Editing a nanobody against a Brevundimonas PqqD family protein

The target was a PqqD family protein from Brevundimonas: MNVSETFVADPEVVASEVDGGAALLDLRSSQYYGLNPVGAFVWDQIQTPKTLDALASAVADAFDVGVSDCRADIARLLEDFASAGVVQRHA

The starting nanobody, numbered sequentially like the target, was: QVQLVEYGGGSVQAGGYLRLSCVASGSISSDYSMGWYRQAPGKERELVASILGYRITYYADSVKGRFTISRDNAKNTVYLQMNSLKPEDTAVYYCAADRRGGLNKVYWGQGTQVTVSS

Modelled complex:
């Protein structure tokens, strides 16, 4: 994952808010996913393209942690989103 | 597979404290987001607190400032410290595990009863 790479929600994935999280439906596969609070927050941020550093900064602010304390966790979370096919990646 | 067992429930007077623990039978690495949910009689199950990694925590507004979630991955255990307990905190408390952002199957414990008397 390079510094300039961006992540954005796939337009074929629709979301709705649920208590403390979100529910995603991938319209291509009819696959349903639950998101927990951190997942839902990141999902909201990537409705427009974001870099890992931008996302880590946003999470750090929202969850009152240092960027260095959450960056790796957010990178792995984005890899999970990409593996599930719910985000688009652009170099 | 991950199996979760909650410990530490019981009865306390309002203003008291309890510490819940949740022990996993499988390895719970930092890759898992761990959470505590609760369900009071006649109500839907609600998220109380969650933790991803060691530091990324979330708390419901109703418990913020009173409850603290933490984890010890070496012991495959997550904790909920509950201070300043209120009768409204009376519920069955459930431990849950999912991977990082929650895209995967959620694993649930069987629950432990917490009763707070006025």

All structures here were modeled, so every effect on binding is a prediction and not a measurement.

The first mutant was L103V, in the binder's CDR3. The leucine had packed against target Y33, L35, D80 and F81 and made a backbone hydrogen bond with target G34. The calculation disfavored the edit. Valine reached A84 but lost L35 and the bond to G34, perhaps because a shorter, beta-branched side chain seated this version of the loop differently against the target's strand.

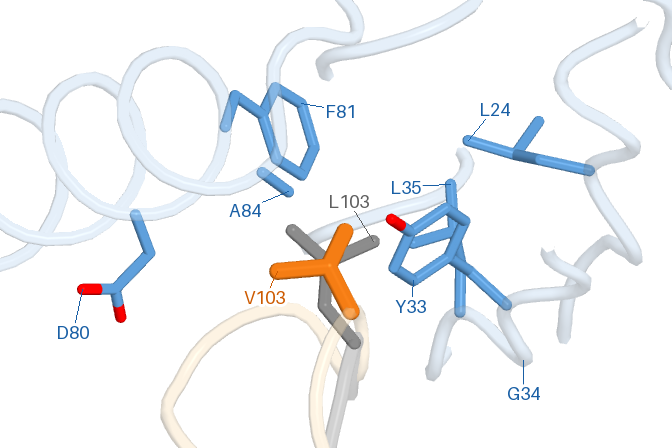
Close-up of L103V near target Y33, G34, L35 and F81, with the old side chain gray, the new one orange and target residues blue. The close-ups each come from a single predicted structure, whose polar contacts are dashed; the discussion ignores those that don't recur across predictions.

R100Y+L103V+N104G changed CDR3 more broadly. Binder R100 had lain against target R76 and L77 and formed a salt bridge with D80, L103 had the contacts just described, and N104 had no steady partner. This mutant was also disfavored. Tyrosine packed on target D73, R76 and L77 without the salt bridge, valine again lost L35 and G34, and G104 made no lasting contact. Framework L47 also lost a backbone hydrogen bond to target D19. Any of these losses could have contributed.

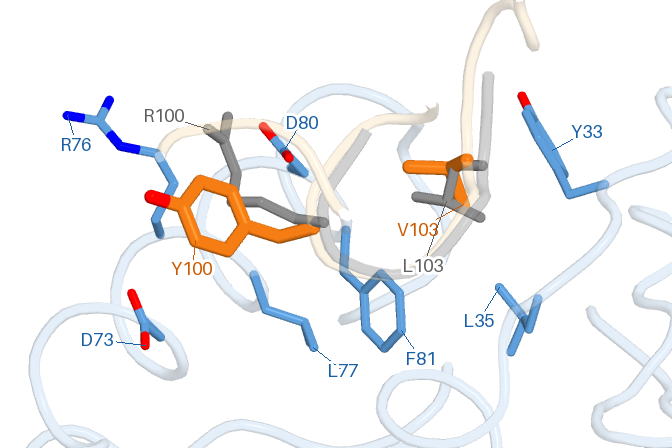
Close-up of L103V and R100Y with target Y33, L35, R76, D80 and F81.

Y54L replaced a CDR2 tyrosine that had no steady contact with the target. It was favored by the calculation and became the incumbent, the design that later mutants had to beat. Leucine had no steady contact either, so the contacts did not explain the gain.

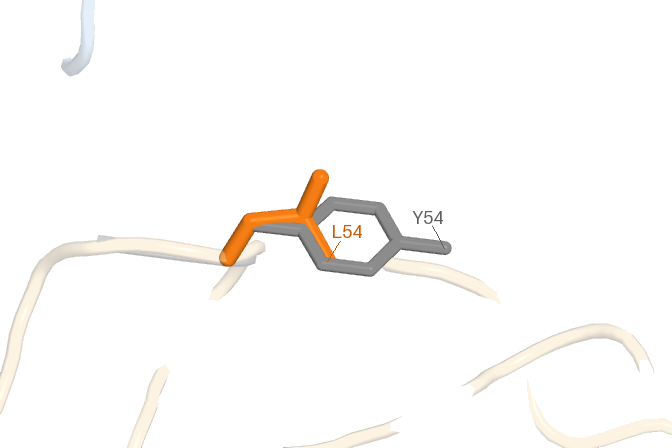
Close-up of Y54L, with no target residue near enough to be drawn.

R100Y was then made alone on the new incumbent, where the arginine packed on target R76 and L77, paired with D80 and hydrogen-bonded through its backbone to N36. The calculation disfavored it. Tyrosine kept the backbone bond and packed on R76, L77 and D80, while binder R99 took over the salt bridge. Removing a positive charge beside target R76 was apparently not enough to pay for the change in this loop.

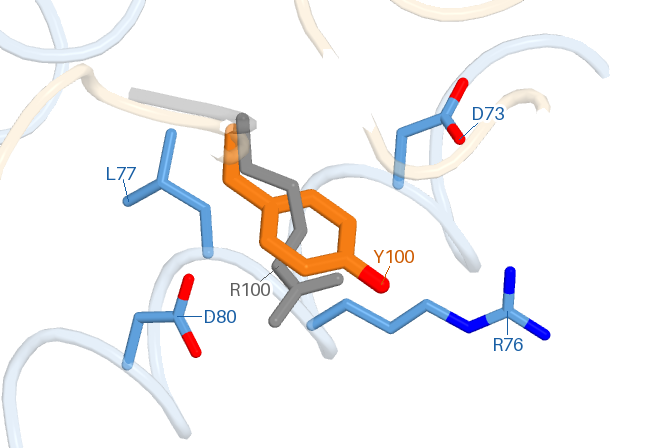
Close-up of R100Y with target D73, R76, L77 and D80.

S29F+R99T+L103V combined a CDR1 edit with two in CDR3. Neither S29 nor R99 had a steady partner in the incumbent, while L103 held target Y33, G34, L35, D80 and F81. The combination was favored, and all three edits were carried forward. F29 made no lasting contact, but T99 gained a backbone hydrogen bond to target N36. Valine lost the G34 bond, yet this time kept L35 while adding A84. Binder I56 also traded target D73 for V59. Since L103V had lost alone, its neighbors probably mattered, though no single edit could be credited.

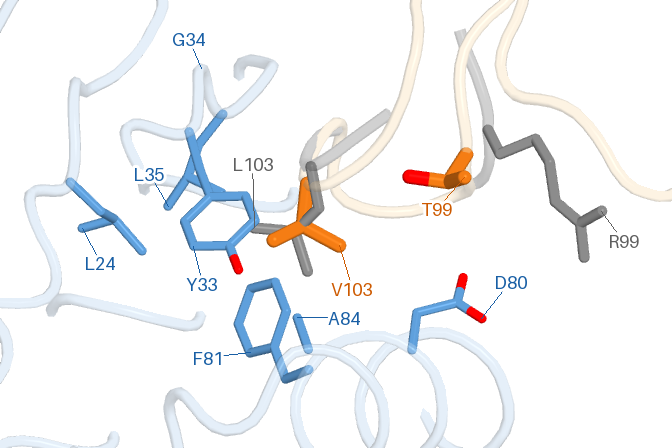
Close-up of L103V and R99T with target Y33, L35, D80, F81 and A84.

Next came L52V+D98S+R100Y+N104G. In CDR2, L52 had packed on target V38 and D73. In CDR3, D98 had hydrogen-bonded to target N36, R100 still paired with D80, and N104 had no steady contact. The calculation favored this mutant, and it became the incumbent with all four edits. V52 kept only V38, S98 grazed N36, and G104 grazed target Y33. Y100 packed on D73, R76 and L77, with backbone hydrogen bonds to both N36 and D80, while T99 exchanged its N36 bond for packing on D80. The smaller surrounding residues may have let the loop settle around a tyrosine that had twice been part of disfavored mutants.

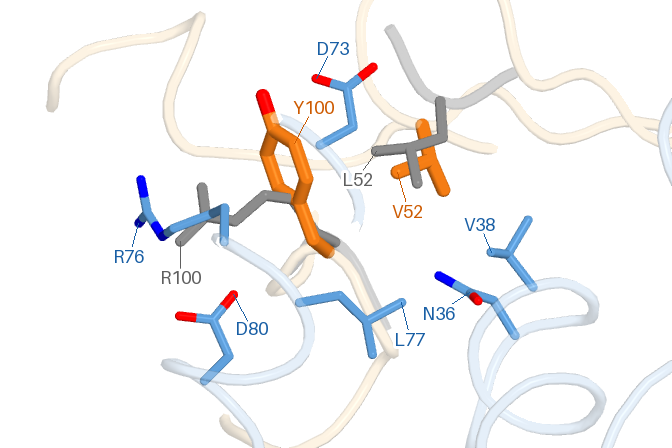
Close-up of R100Y and L52V with target V38, D73, R76, L77 and D80.

L54Y+T99R+V103L restored three starting residues. L54 had only brushed target D73, T99 had rested on D80, and V103 had packed on Y33, D80, F81 and A84. The reversal was disfavored by the calculation. Y54 still only brushed D73, R99 formed a salt bridge with D80, and L103 regained L35 and the G34 bond while giving up D80 and A84. The result agreed with the earlier preference for L54, and showed that new polar bonds did not guarantee better predicted binding.

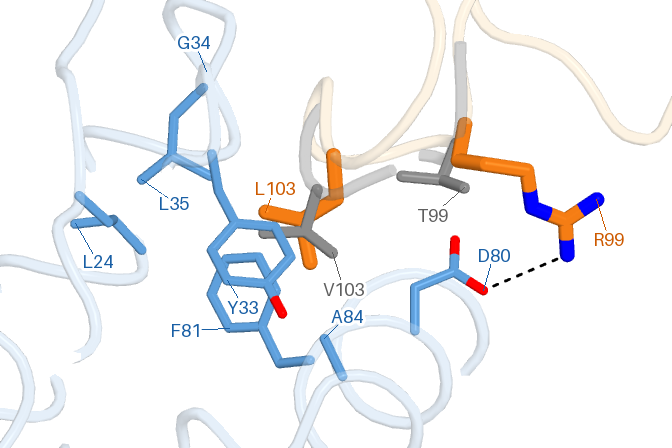
Close-up of V103L and T99R with target G34, L35, D80, F81 and A84.

G101I put a branched side chain on a CDR3 glycine whose backbone had hydrogen-bonded to the backbone of target N36. The calculation strongly disfavored it. Isoleucine packed on target L35, D80 and F81, but the N36 bond disappeared, along with Y100's backbone bonds to N36 and D80 and T99's contact with D80. Y100 found a hydrogen bond to D73 instead. Glycine probably allowed a close main-chain approach that a bulky side chain obstructed.

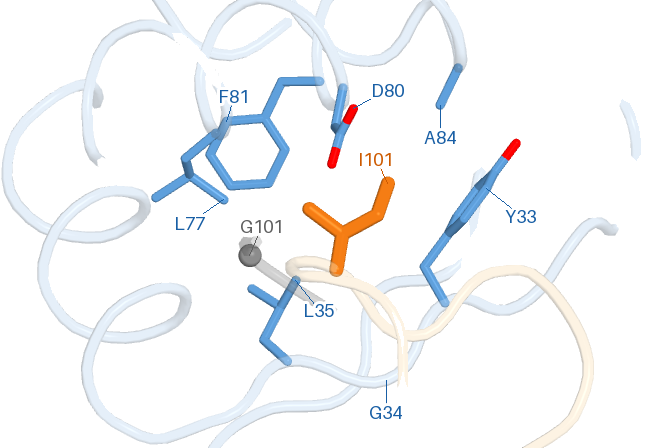
Close-up of G101I with target L35, L77, D80 and F81.

In G53R+S98H+G101E+V103I, the outgoing G53 and S98 had lightly touched target D73 and N36, respectively. G101 had supplied its backbone bond, and V103 had sat against target Y33, D80, F81 and A84. This mutant was heavily disfavored. The model could not place it reliably, so no new contacts could be read. Every edit added bulk, and a glutamate at 101 would have put negative charge near target D80, but the cause remained uncertain.

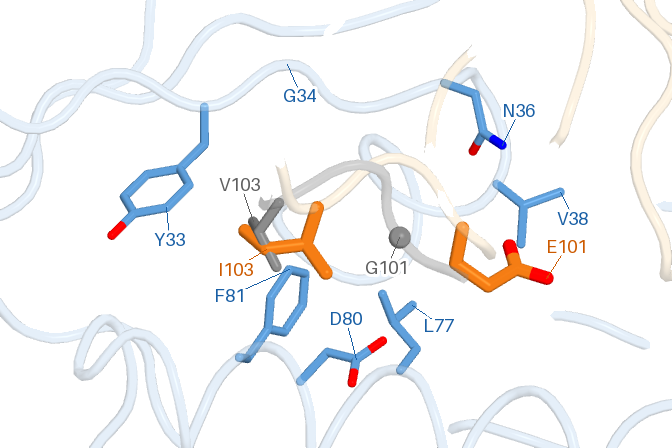
Close-up of V103I and G101E with target Y33, N36, D80 and F81.

S33A removed a hydroxyl in the binder's CDR1 that had hydrogen-bonded to target N36. The calculation was essentially indifferent, and the incumbent kept its serine. Alanine made only glancing contact with N36, which suggested that this side-chain bond contributed little, perhaps because water could satisfy the same groups.

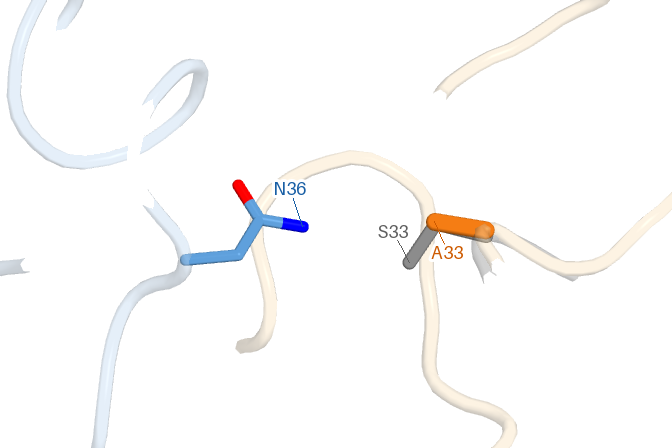
Close-up of S33A with target N36.

D31S+I56L+G101S+G104S touched all three CDRs. D31 had formed a salt bridge with target R76, and I56 had packed among V38, V59, F63, C70 and D73. G101 had bonded to N36, and G104 had skimmed target Y33. The set was disfavored. S31 lost the salt bridge, L56 lost D73, and S104 had no steady partner. S101 kept the N36 bond and added packing on L77 and F81 and a backbone bond to D80. Serine thus seemed to fit where isoleucine had not, and the lost charge pair was one plausible cost among several.

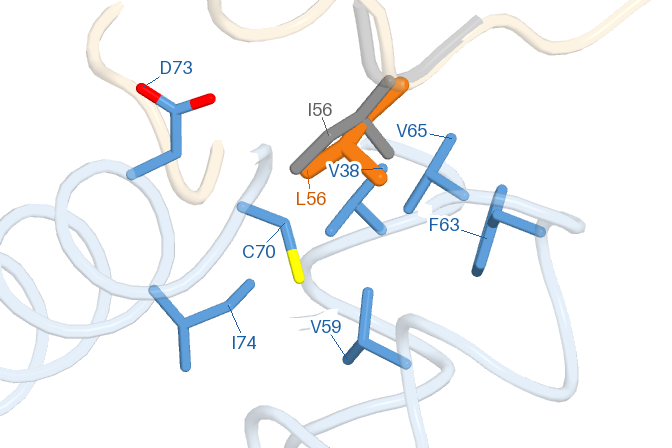
Close-up of I56L with target V38, V59, F63, C70 and D73.

D31N+L54Y+I56T altered D31's pairing with target R76, L54's faint contact with D73, and I56's seat among V38, V59, F63, C70 and D73. The calculation disfavored it by a wide margin. N31 held R76 by a hydrogen bond in place of the salt bridge, and binder S33 lost its bond to N36. T56 let go of V59 and F63, while it and the backbones of Y54 and R55 hydrogen-bonded to D73. A small polar residue was likely a poor match for this mostly hydrophobic patch, although the other edits may have shared the cost.

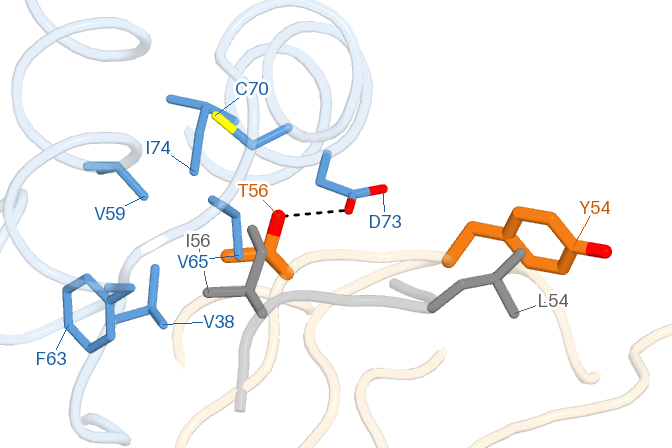
Close-up of I56T and L54Y with target V38, V59, F63, C70 and D73.

V52T+R55K+I56L+T99Y followed. V52 had packed on target V38, R55 had formed a salt bridge with D69, I56 had filled the hydrophobic patch, and T99 had rested on D80. The mutant was strongly disfavored, and no trustworthy binding arrangement emerged. A hydroxyl beside target V38 or a large ring at binder position 99 might have disturbed the fit, but there were no contacts to check.

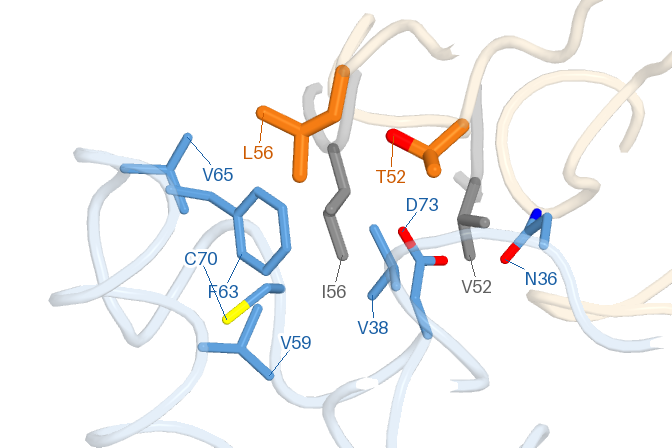
Close-up of I56L and V52T with target V38, V59, F63 and C70.

G53H+I56L+T99R replaced the glycine at the edge of target D73, the isoleucine in the hydrophobic patch and the threonine on D80. It too was heavily disfavored by the calculation, which again left the placement unresolved. L56 and R99 had each appeared in complexes with readable contacts, whereas both mutants that enlarged G53 had none. That hinted at a need for glycine there without isolating it.

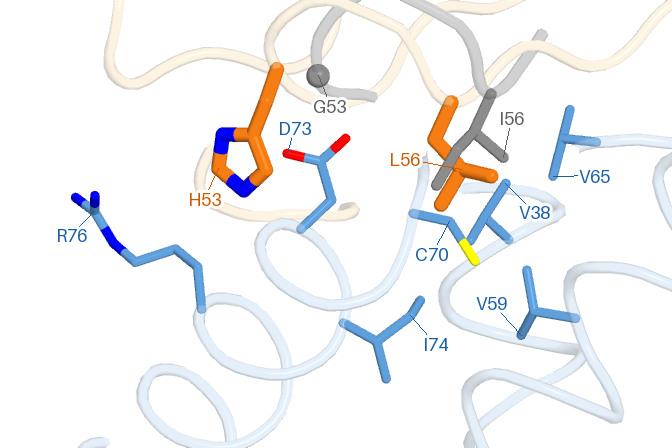
Close-up of I56L and G53H with target V38, V59, C70, D73 and R76.

Y58F+V103P+G104T changed a CDR2 tyrosine on target P37, the valine against Y33, D80, F81 and A84, and the glycine skimming Y33. The calculation came out strongly against it. F58 added target F63, P103 added L35, and T104 brushed G34, but Y100 lost its backbone bond to N36 and T99 left D80. Proline and threonine both restrict the main chain, so they may have pulled CDR3 out of position despite the extra packing.

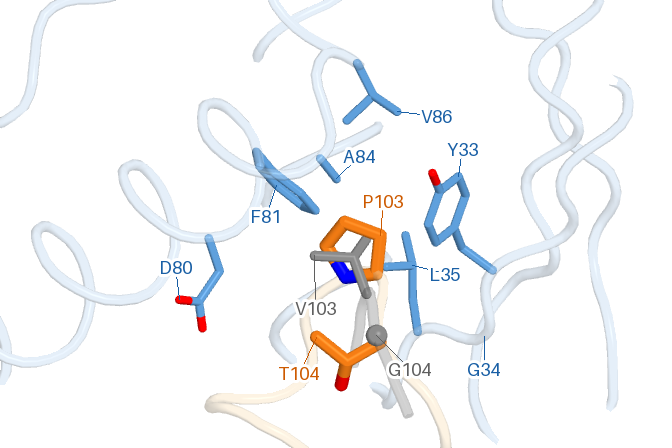
Close-up of V103P and G104T with target Y33, G34, L35, F81 and A84.

T57V swapped a hydroxyl for a methyl group on a CDR2 residue that had only grazed target F63. It was neither favored nor disfavored, and T57 stayed. The similarly shaped valine grazed F63 too, suggesting that polarity mattered little at this peripheral position.

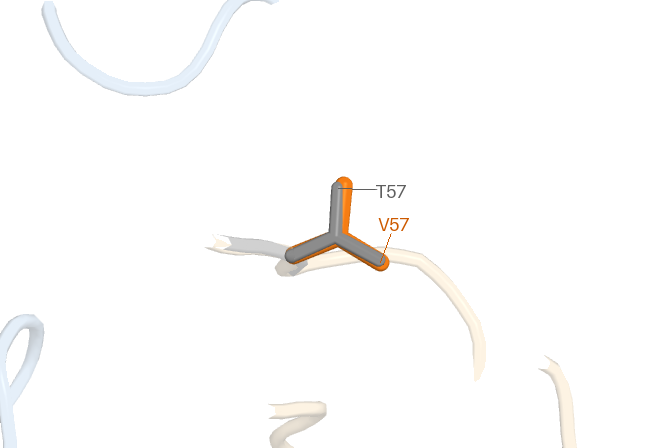
Close-up of T57V, with no target residue near enough to be drawn.

G104L enlarged the CDR3 glycine that had lightly touched target Y33. The calculation disfavored the change. Leucine packed on target A84, and binder V103 regained L35 and the G34 backbone bond while losing D80. The loop had apparently shifted, and glycine's flexibility may have been worth more than the added contacts.

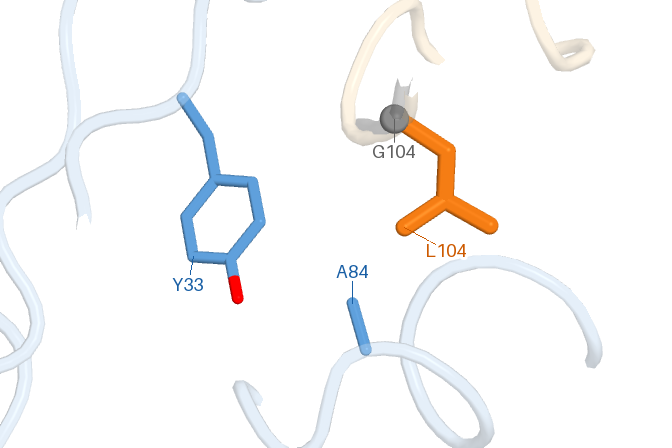
Close-up of G104L with target Y33 and A84.

The best design overall carried S29F+L52V+Y54L+D98S+R99T+R100Y+L103V+N104G. It was strongly favored over the starting nanobody, and its interface was predicted with confidence.

Its sequence was: QVQLVEYGGGSVQAGGYLRLSCVASGSIFSDYSMGWYRQAPGKERELVASIVGLRITYYADSVKGRFTISRDNAKNTVYLQMNSLKPEDTAVYYCAASTYGGVGKVYWGQGTQVTVSS

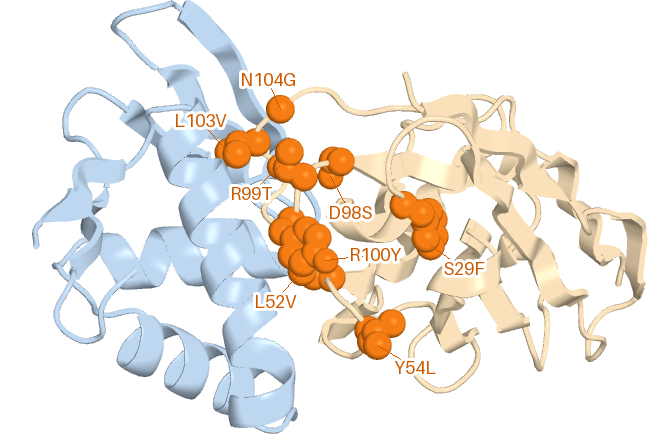
The whole final complex, with the target pale blue, the binder pale orange and side chains that differ from the start as orange spheres.

For this target, the predictions favored a CDR3 whose main chain lay close to target N36, held by the backbones of binder Y100 and G101. Tyrosine at 100 covered target D73, R76 and L77, and valine at 103 covered Y33, D80, F81 and A84. Both lost as single edits and were kept only alongside smaller neighbors, so the loop was best judged as a unit. In CDR2, the preferred design placed hydrophobic I56 among target V38, V59, F63 and C70, with V52 on V38 and Y58 joining framework L47 on P37. It also retained an acid at binder 31 for target R76 and a base at 55 for target D69, though neither was tested alone. Leucine was favored over tyrosine at 54, while the hydroxyls at binder 33 and 57 seemed dispensable.

The predictions argued most clearly against bulk at binder 101 and 104 and, from combined edits only, against enlarging G53, making 56 polar or putting proline at 103. Added contacts were generally a poor trade when they came at the expense of CDR3's backbone bonds to target N36.